A phenylalanine, the second of an adjacent pair, marks this site on an amino acid racemase from Pyramidobacter. Facing it is a 76-residue minibinder that meets the target with two helices.

Target sequence: MIPRKILGVYGGMGPAASAEFMRLLAAMAPAKRDQEHPVVYVYSNAQTPDRTAAFFGRGESPAAALRQGLDTLCDWGADLLAVPCNTAHIFIDPFRAQLRAPLIHIVEATVADAVKAAPDGCWIIATGATLASGIYEKEAARRGYRFFDASEEVRELATQAIVHVKAGELKAGGAVMDEIAARLWAVRRAPIVTACTELPLAYDASSLPPEMGISSLRSLARACLEALYAEE

Starting binder: MSKEEKRLERIFELKGIIRYIKGQIAQAQAELAAAQNSPMRGSPEVKQEIIFLQTWLAGLFRQLKAYQKELKELEQ

Predicted complex (target, then binder):
């Protein structure tokens, strides 16, 4: 099947995570030839103001840049929009209904996968901004789902893993992820949602079983491909 | 970071979180009022939305109180 809809991607947050998202789209597509892959427009703006800093009131809001880039993708002719960054959705949600194409939402996609993979609940690790915003908790609650509460120590370790990945220190990030899982699974063995786009990279660098990680990047790619390859 | 720098950092973060949660409460209150005044308020879908928003609001108020308590303790 040749998908007729065009996907617009606002990337750059971070650039490595956005590149991984593009790799996942290619790897996961049900395409046997290049021509069966979707047309993808990519607006990569690594200069988008820092999302976590803005959430805490330290610097320029990314909202204007996000809106302008998503509008640009629509002007180019994108039929669907995606933003491979969890924290960015805090700033997108207020204007989502005004967008001229549907947004495939990373939180909605990830929670849908979590419910399916672990209907009795699972763990979530993310940036402090993402957790404090409640965007994951609200979506889970609408589905009658709850994430297990991680300790403050685990939340600090999640921040350390993110810092390692952003600094290009994947092995160190993987080792921190091993420690996170050891602490979480001592309480309850369940999958771990990596709800920051750097955390899937740390998870992949860890010794942990792949099936016990629920990647927000992979969930976004799945949801995008489902929409792109849906029969008209 | 020194102990005092960590304290000041957390105070700044808490003020941002509290500001955000207050905005979420205002949004949810507006959504709840709209649902309660809807011509479709008797439908199962709108009734379920009202229950969700009431439950969600209760959670937001608990979170706000907890963060405000933490902020007060750090500013002492």
């Amino acid at each position: 099947m040749i998908p007729r809809k065009i996907l617009g991607v606002y990337g750059g947050m971070g650039p490595a995570a956005s590149a991984e998202f593009m790799r996942l789209l290619a790897a996961m597509a049900p395409a046997k030839r290049d021509q069966e892959h979707p047309v993808v427009y990519v607006y990569s703006n690594a200069q988008t103001p820092d999302r976590t800093a803005a959430f805490f009131g330290r610097g320029e809001s990314p909202a204007a840049a996000l809106r302008q880039g998503l509008d640009t993708l629509c002007d180019w002719g994108a039929d669907l929009l995606a933003v491979p960054c969890n924290t960015a959705h805090i700033f997108i949600d207020p204007f989502r209904a005004q967008l001229r194409a549907p947004l495939i939402h990373i939180v909605e996609a990830t929670v849908a996968d979590a419910v399916k993979a672990a209907p009795d609940g699972c763990w979530i690790i993310a940036t402090g901004a993402t957790l404090a915003s409640g965007i994951y908790e609200k979506e889970a609650a609408r589905r009658g789902y709850r994430f297990f509460d991680a300790s403050e120590e685990v939340r600090e370790l999640a921040t350390q893993a993110i810092v390692h990945v952003k600094a290009g220190e994947l092995k160190a990030g993987g080792a921190v992820m091993d420690e996170i899982a050891a602490r979480l699974w001592a309480v309850r063995r369940a999958p771990i949602v990596t709800a920051c786009t750097e955390l899937p990279l740390a998870y992949d660098a860890s010794s942990l079983p792949p099936e016990m990680g629920i990647s927000s990047l992979r969930s976004l790619a799945r949801a995008c491909l489902e929409a792109l390859y849906a029969e008209e | 970071m020194s102990k005092e720098e960590k304290r000041l950092e957390r105070i700044f973060e808490l003020k941002g979180i509290i500001r955000y949660i207050k905005g979420q409460i205002a949004q949810a209150q507006a959504e709840l009022a709209a649902a309660q005044n809807s011509p479709m308020r008797g439908s199962p879908e709108v009734k379920q939305e009202i229950i969700f928003l009431q439950t969600w609001l209760a959670g937001l108020f608990r979170q706000l109180k907890a963060y405000q308590k933490e902020l007060k303790e750090l500013e002492q």

All structures and outcomes here are computed predictions, untested by experiment. Each design is compared with the template, the best binder so far.

## Positions 9 and 17

Q: What happens with E to K at position 9 and I to R at position 17?

A: The modelled interface deteriorates sharply, and the binder cannot be placed reliably. Its E9 had formed a salt bridge with target R58, while I17 lay against target F56 and A132. Charge repulsion, a charge in a greasy patch, or both could be responsible.

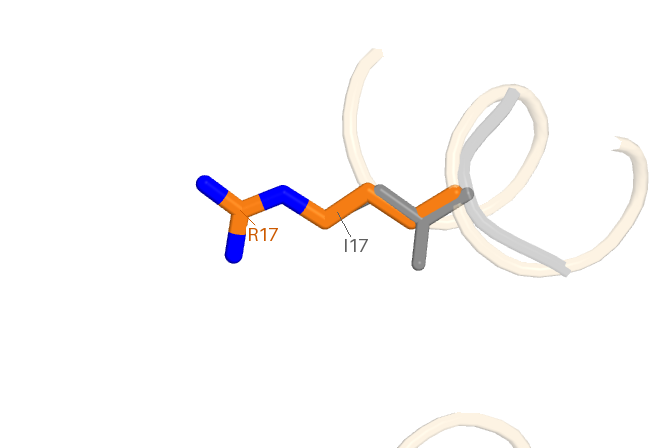
I to R at position 17, old binder overlaid on the new pose: old side chain gray, new orange, with no target residue (otherwise blue) near enough to draw. In every panel, a dashed line is a polar contact in that particular model; the description keeps to bonds found in a majority of the models.

## Positions 9 and 12

Q: What about E to Q at position 9 with F to E at position 12?

A: This is a poorer predicted binder. Q9 loses the salt bridge, and where F12 covered target G57 and R58, E12 only grazes target F56. Either loss may matter.

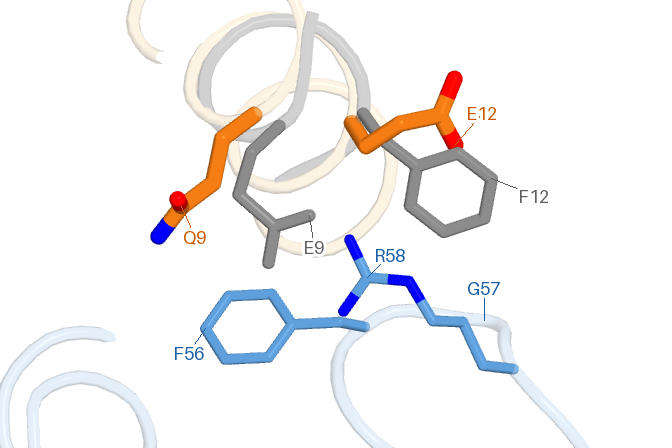
E to Q at position 9 and F to E at position 12, with target F56, G57 and R58.

## Positions 12 and 20

Q: And F to E at position 12 with Y to H at position 20?

A: The pair is predicted to be very damaging, leaving the binder's placement uncertain. Its Y20 had rested against target F55, I90 and S133. Replacing both large rings with smaller, more polar groups probably removes too much hydrophobic surface.

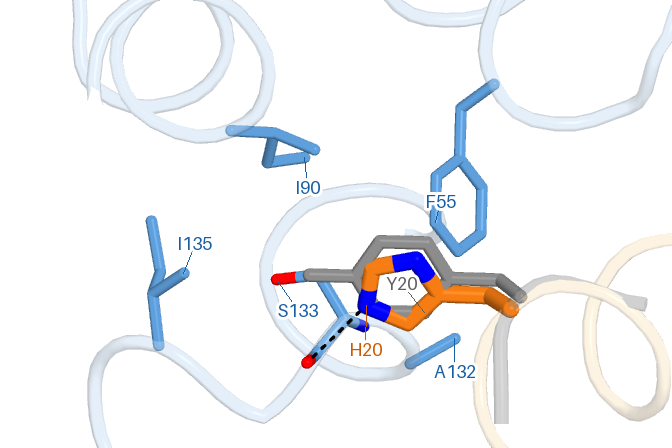
Y to H at position 20, with target F55, I90 and S133.

## Positions 9 and 49

Q: How do E to Q at position 9 and E to D at position 49 fare?

A: The modelled interaction gets much weaker, with no dependable arrangement. These glutamates had paired with target R58 and R142. Glutamine lacks the charge and aspartate has less reach, so both salt bridges may suffer at once.

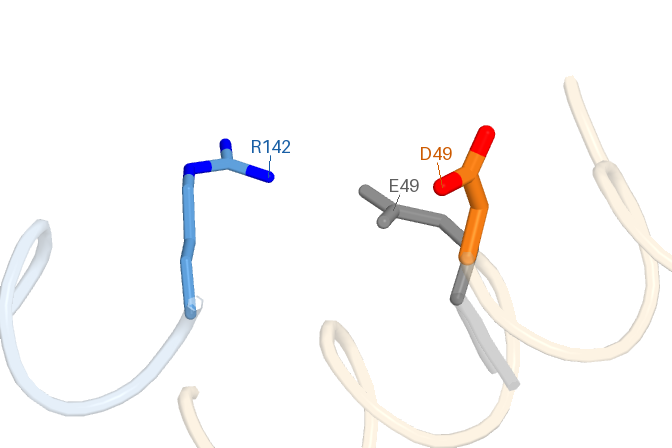
E to D at position 49, with target R142.

## Positions 13 and 67

Q: What follows from E to V at position 13 and Y to V at position 67?

A: The result is a far poorer predicted binder that cannot be positioned with confidence. Its E13 had leaned on target F56, while Y67 had no lasting contact. Valine is short and a weak helix former, which could hurt at either position.

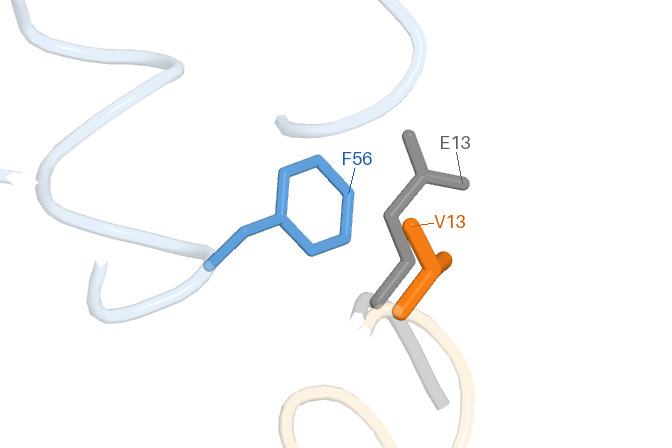
E to V at position 13, with target F56.

## Positions 16 and 17

Q: What do G to N at position 16 and I to V at position 17 do?

A: The modelled interface improves, and this becomes the template. Where glycine hardly reached the target, N16 sits against F56 and hydrogen-bonds to its backbone, a plausible source of the gain. The smaller V17 still meets target F56. Binder E13 gains a salt bridge with target R58 and binder W56 reaches target G134, though binder Q63 loses its hydrogen bond to target E137.

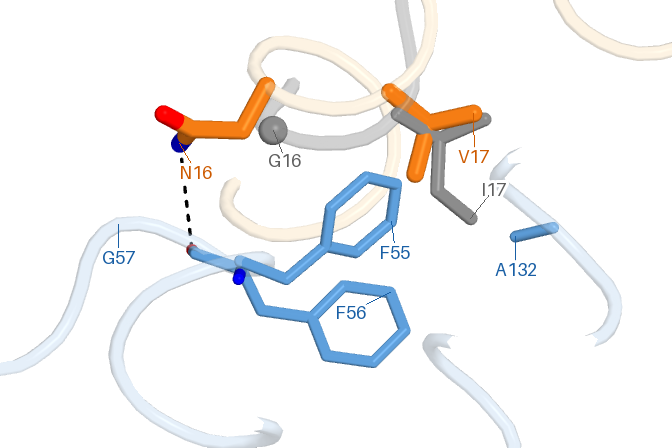
G to N at position 16 and I to V at position 17, with target F55, F56 and A132.

## Position 44

Q: Does P to E at position 44 matter?

A: It is predicted to be advantageous and is carried forward. Neither residue contacts the target consistently, although binder T55 now meets target A141. The contacts explain little; perhaps removing proline lets the second helix settle differently.

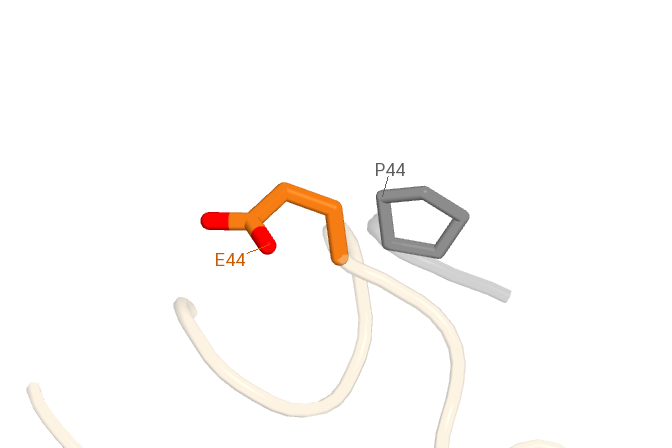
P to E at position 44, with no target residue near enough to draw.

## Positions 59 and 63

Q: What comes of G to V at position 59 and Q to N at position 63?

A: The modelled interaction gets stronger, and both changes join the template. V59 lies against target E137, where glycine offered no steady contact. Position 63 trades a hydrogen bond to the backbone of target A132 for one to E137. Surrounding that glutamate may be what helps, and binder Y20 also picks up contact with target I90.

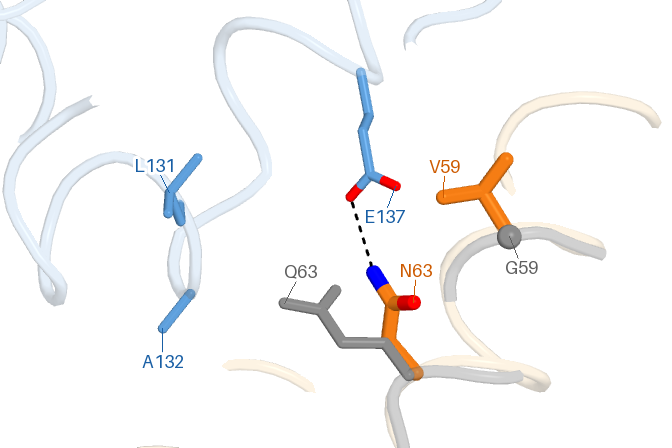
G to V at position 59 and Q to N at position 63, with target A132 and E137.

## Positions 20 and 40

Q: How about Y to F at position 20 with M to E at position 40?

A: The pair is predicted to be tolerated, without displacing the template. F20 keeps tyrosine's contacts with target F55, I90 and S133, suggesting that the ring matters more than the hydroxyl. Position 40, in a loop, engages the target in neither form.

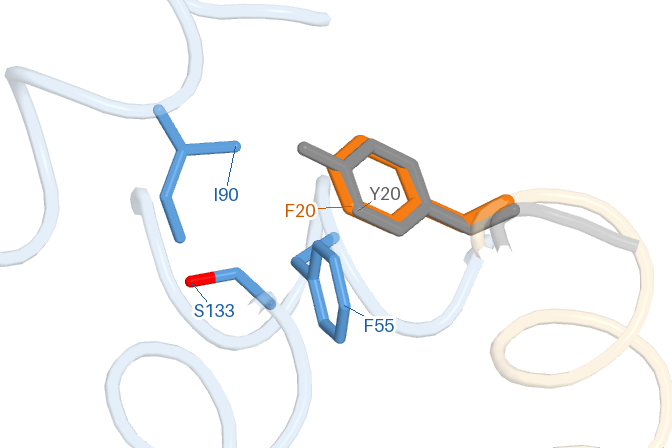
Y to F at position 20, with target F55, I90 and S133.

## Position 55

Q: What does T to L at position 55 do?

A: The modelled interface is essentially unchanged, so threonine stays. T55 rests on target A141, whereas leucine merely brushes it. That contact seems to contribute little.

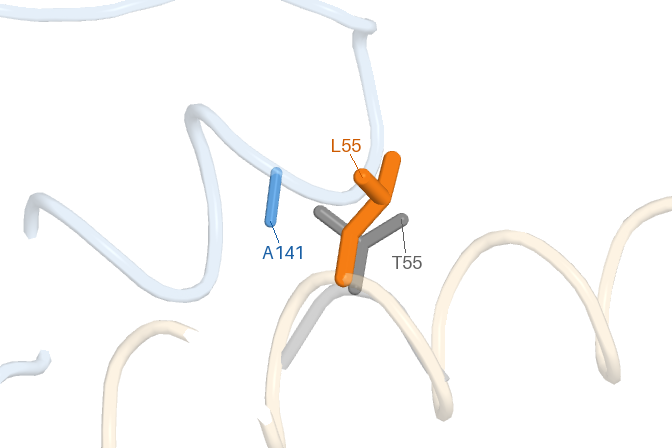
T to L at position 55, with target A141.

## Positions 13 and 67 again

Q: What happens with E to F at position 13 and Y to W at position 67?

A: The modelled interface deteriorates badly. F13 still meets target F56 but loses the salt bridge to R58, and W67 gives up the contact that the template's Y67 makes with target A132. Binder F12 also leaves target G57. A new salt bridge between binder R10 and target E152 apparently cannot compensate.

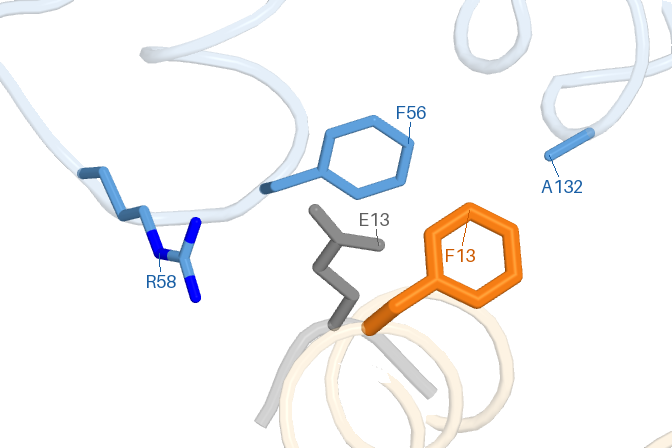
E to F at position 13, with target F56, R58 and A132.

## Positions 9 and 12 again

Q: What about E to Q at position 9 with F to H at position 12?

A: Predicted binding stays about level, and the template stands. Q9 lies against target R58 instead of forming a salt bridge. H12 exchanges phenylalanine's packing for a hydrogen bond to the backbone of target G57. The new contacts may offset those lost.

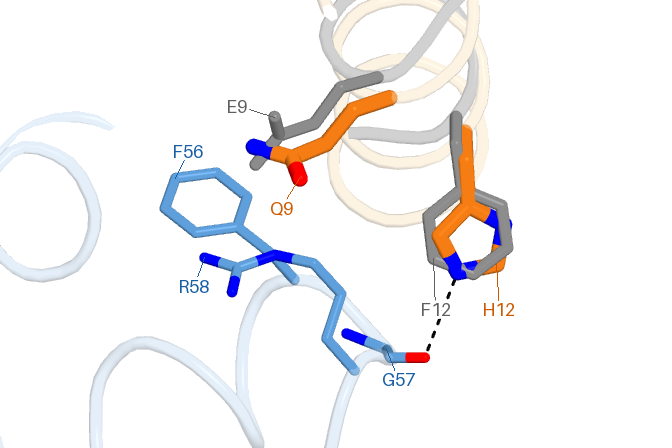
E to Q at position 9 and F to H at position 12, with target F56, G57 and R58.

## Positions 21 and 55

Q: How do I to W at position 21 and T to V at position 55 fare?

A: They make a poorer predicted binder. I21 only skimmed target A132; W21 hydrogen-bonds to its backbone and covers it and G134. However, V55 loses target A141, binder Y67 loses target A132, and binder R62 loses a salt bridge with target E137. The bulky ring may win its contacts at the second helix's expense.

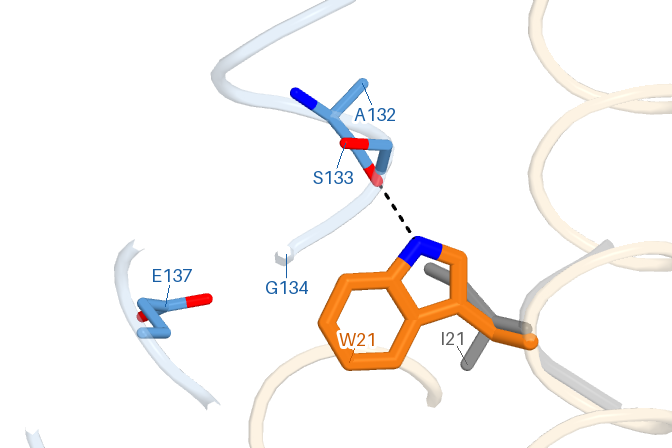
I to W at position 21, with target A132, S133, G134 and E137.

## Positions 9 and 56

Q: What follows from E to S at position 9 and W to H at position 56?

A: The modelled interaction gets weaker. S9 replaces the salt bridge to target R58 with hydrogen bonds. W56 spanned target G134, E137 and K138, but histidine reaches only K138. Since other designs tolerate changes at position 9, the smaller ring is the likelier cause.

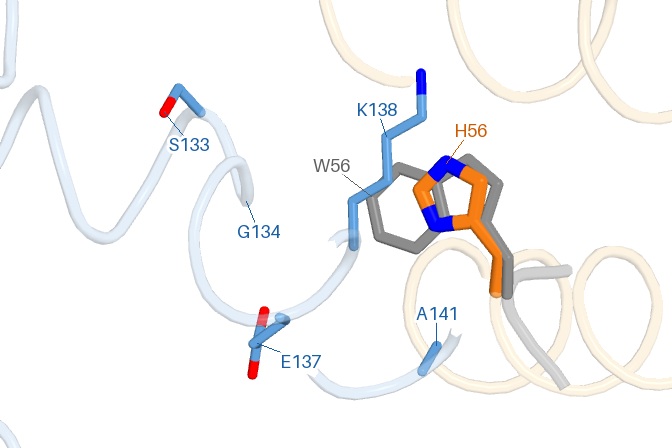
W to H at position 56, with target G134, E137 and K138.

## Positions 9 and 10

Q: And E to D at position 9 with R to Q at position 10?

A: These changes are predicted to be neutral and are not kept. D9 preserves the salt bridge with target R58 and adds a backbone hydrogen bond, so a shorter acid appears sufficient. Position 10 has no stable target contact before or after.

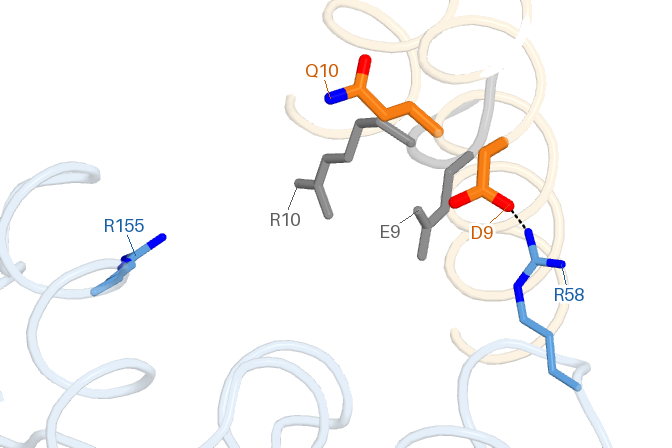
E to D at position 9 and R to Q at position 10, with target R58 and R155.

## Positions 52 and 59

Q: What do F to M at position 52 and V to Y at position 59 do?

A: Together they are predicted to be damaging. M52 keeps target A141 and R142 but loses K138, while Y59 meets target G134 as well as E137. Binder E49 loses its salt bridge to target R142, and binder R62 and N63 lose their bonds to target E137. Either change may unseat the second helix.

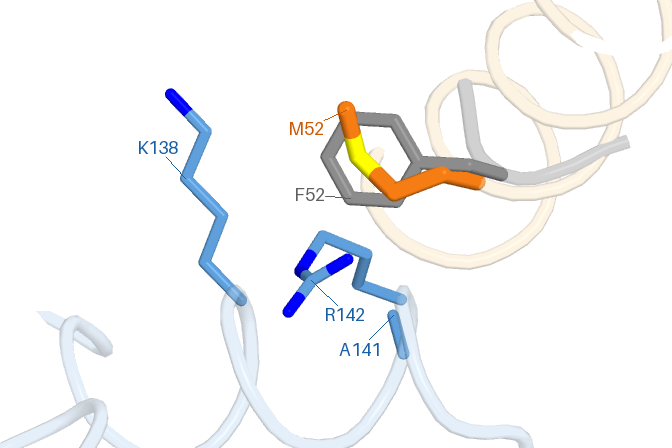
F to M at position 52, with target K138, A141 and R142.

## What the target wants

The best design carries G to N at position 16, I to V at position 17, P to E at position 44, G to V at position 59 and Q to N at position 63. It is a far better predicted binder than the start, with a confidently modelled interface.

Its sequence: MSKEEKRLERIFELKNVIRYIKGQIAQAQAELAAAQNSPMRGSEEVKQEIIFLQTWLAVLFRNLKAYQKELKELEQ

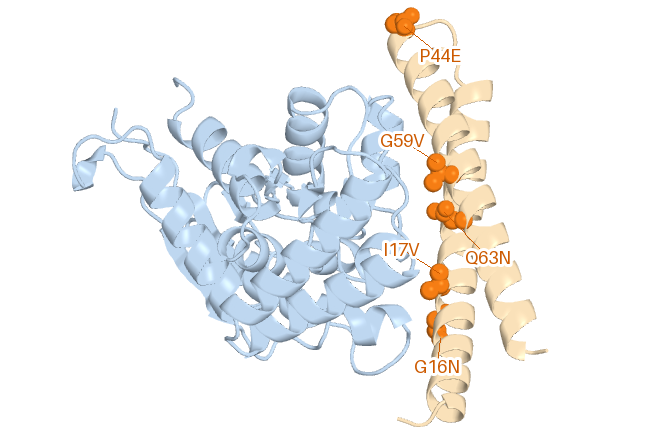
The whole final complex, target pale blue and binder pale orange, with side chains that differ from the start as orange spheres.

On the first helix, the predictions favor enclosing target F56 with E13, a hydrogen-bonding N16 and a compact hydrophobic V17. Acids at positions 9 and 13 pair with target R58, though position 9 can be flexible. Position 12 suits phenylalanine or histidine, and position 20 tyrosine or phenylalanine.

On the second helix, they favor large aromatics at positions 52 and 56 over target K138, and E49 opposite target R142. Binder V59, R62 and N63 gather around target E137, and Y67 meets target A132. Glutamate is preferred to proline at position 44.

The predictions argue against positive charges at positions 9 and 17, glutamate at 12, hydrophobic replacements at 13, and bulky rings at 21 and 59. These warnings all come from paired changes, so the blame on any single position remains an inference.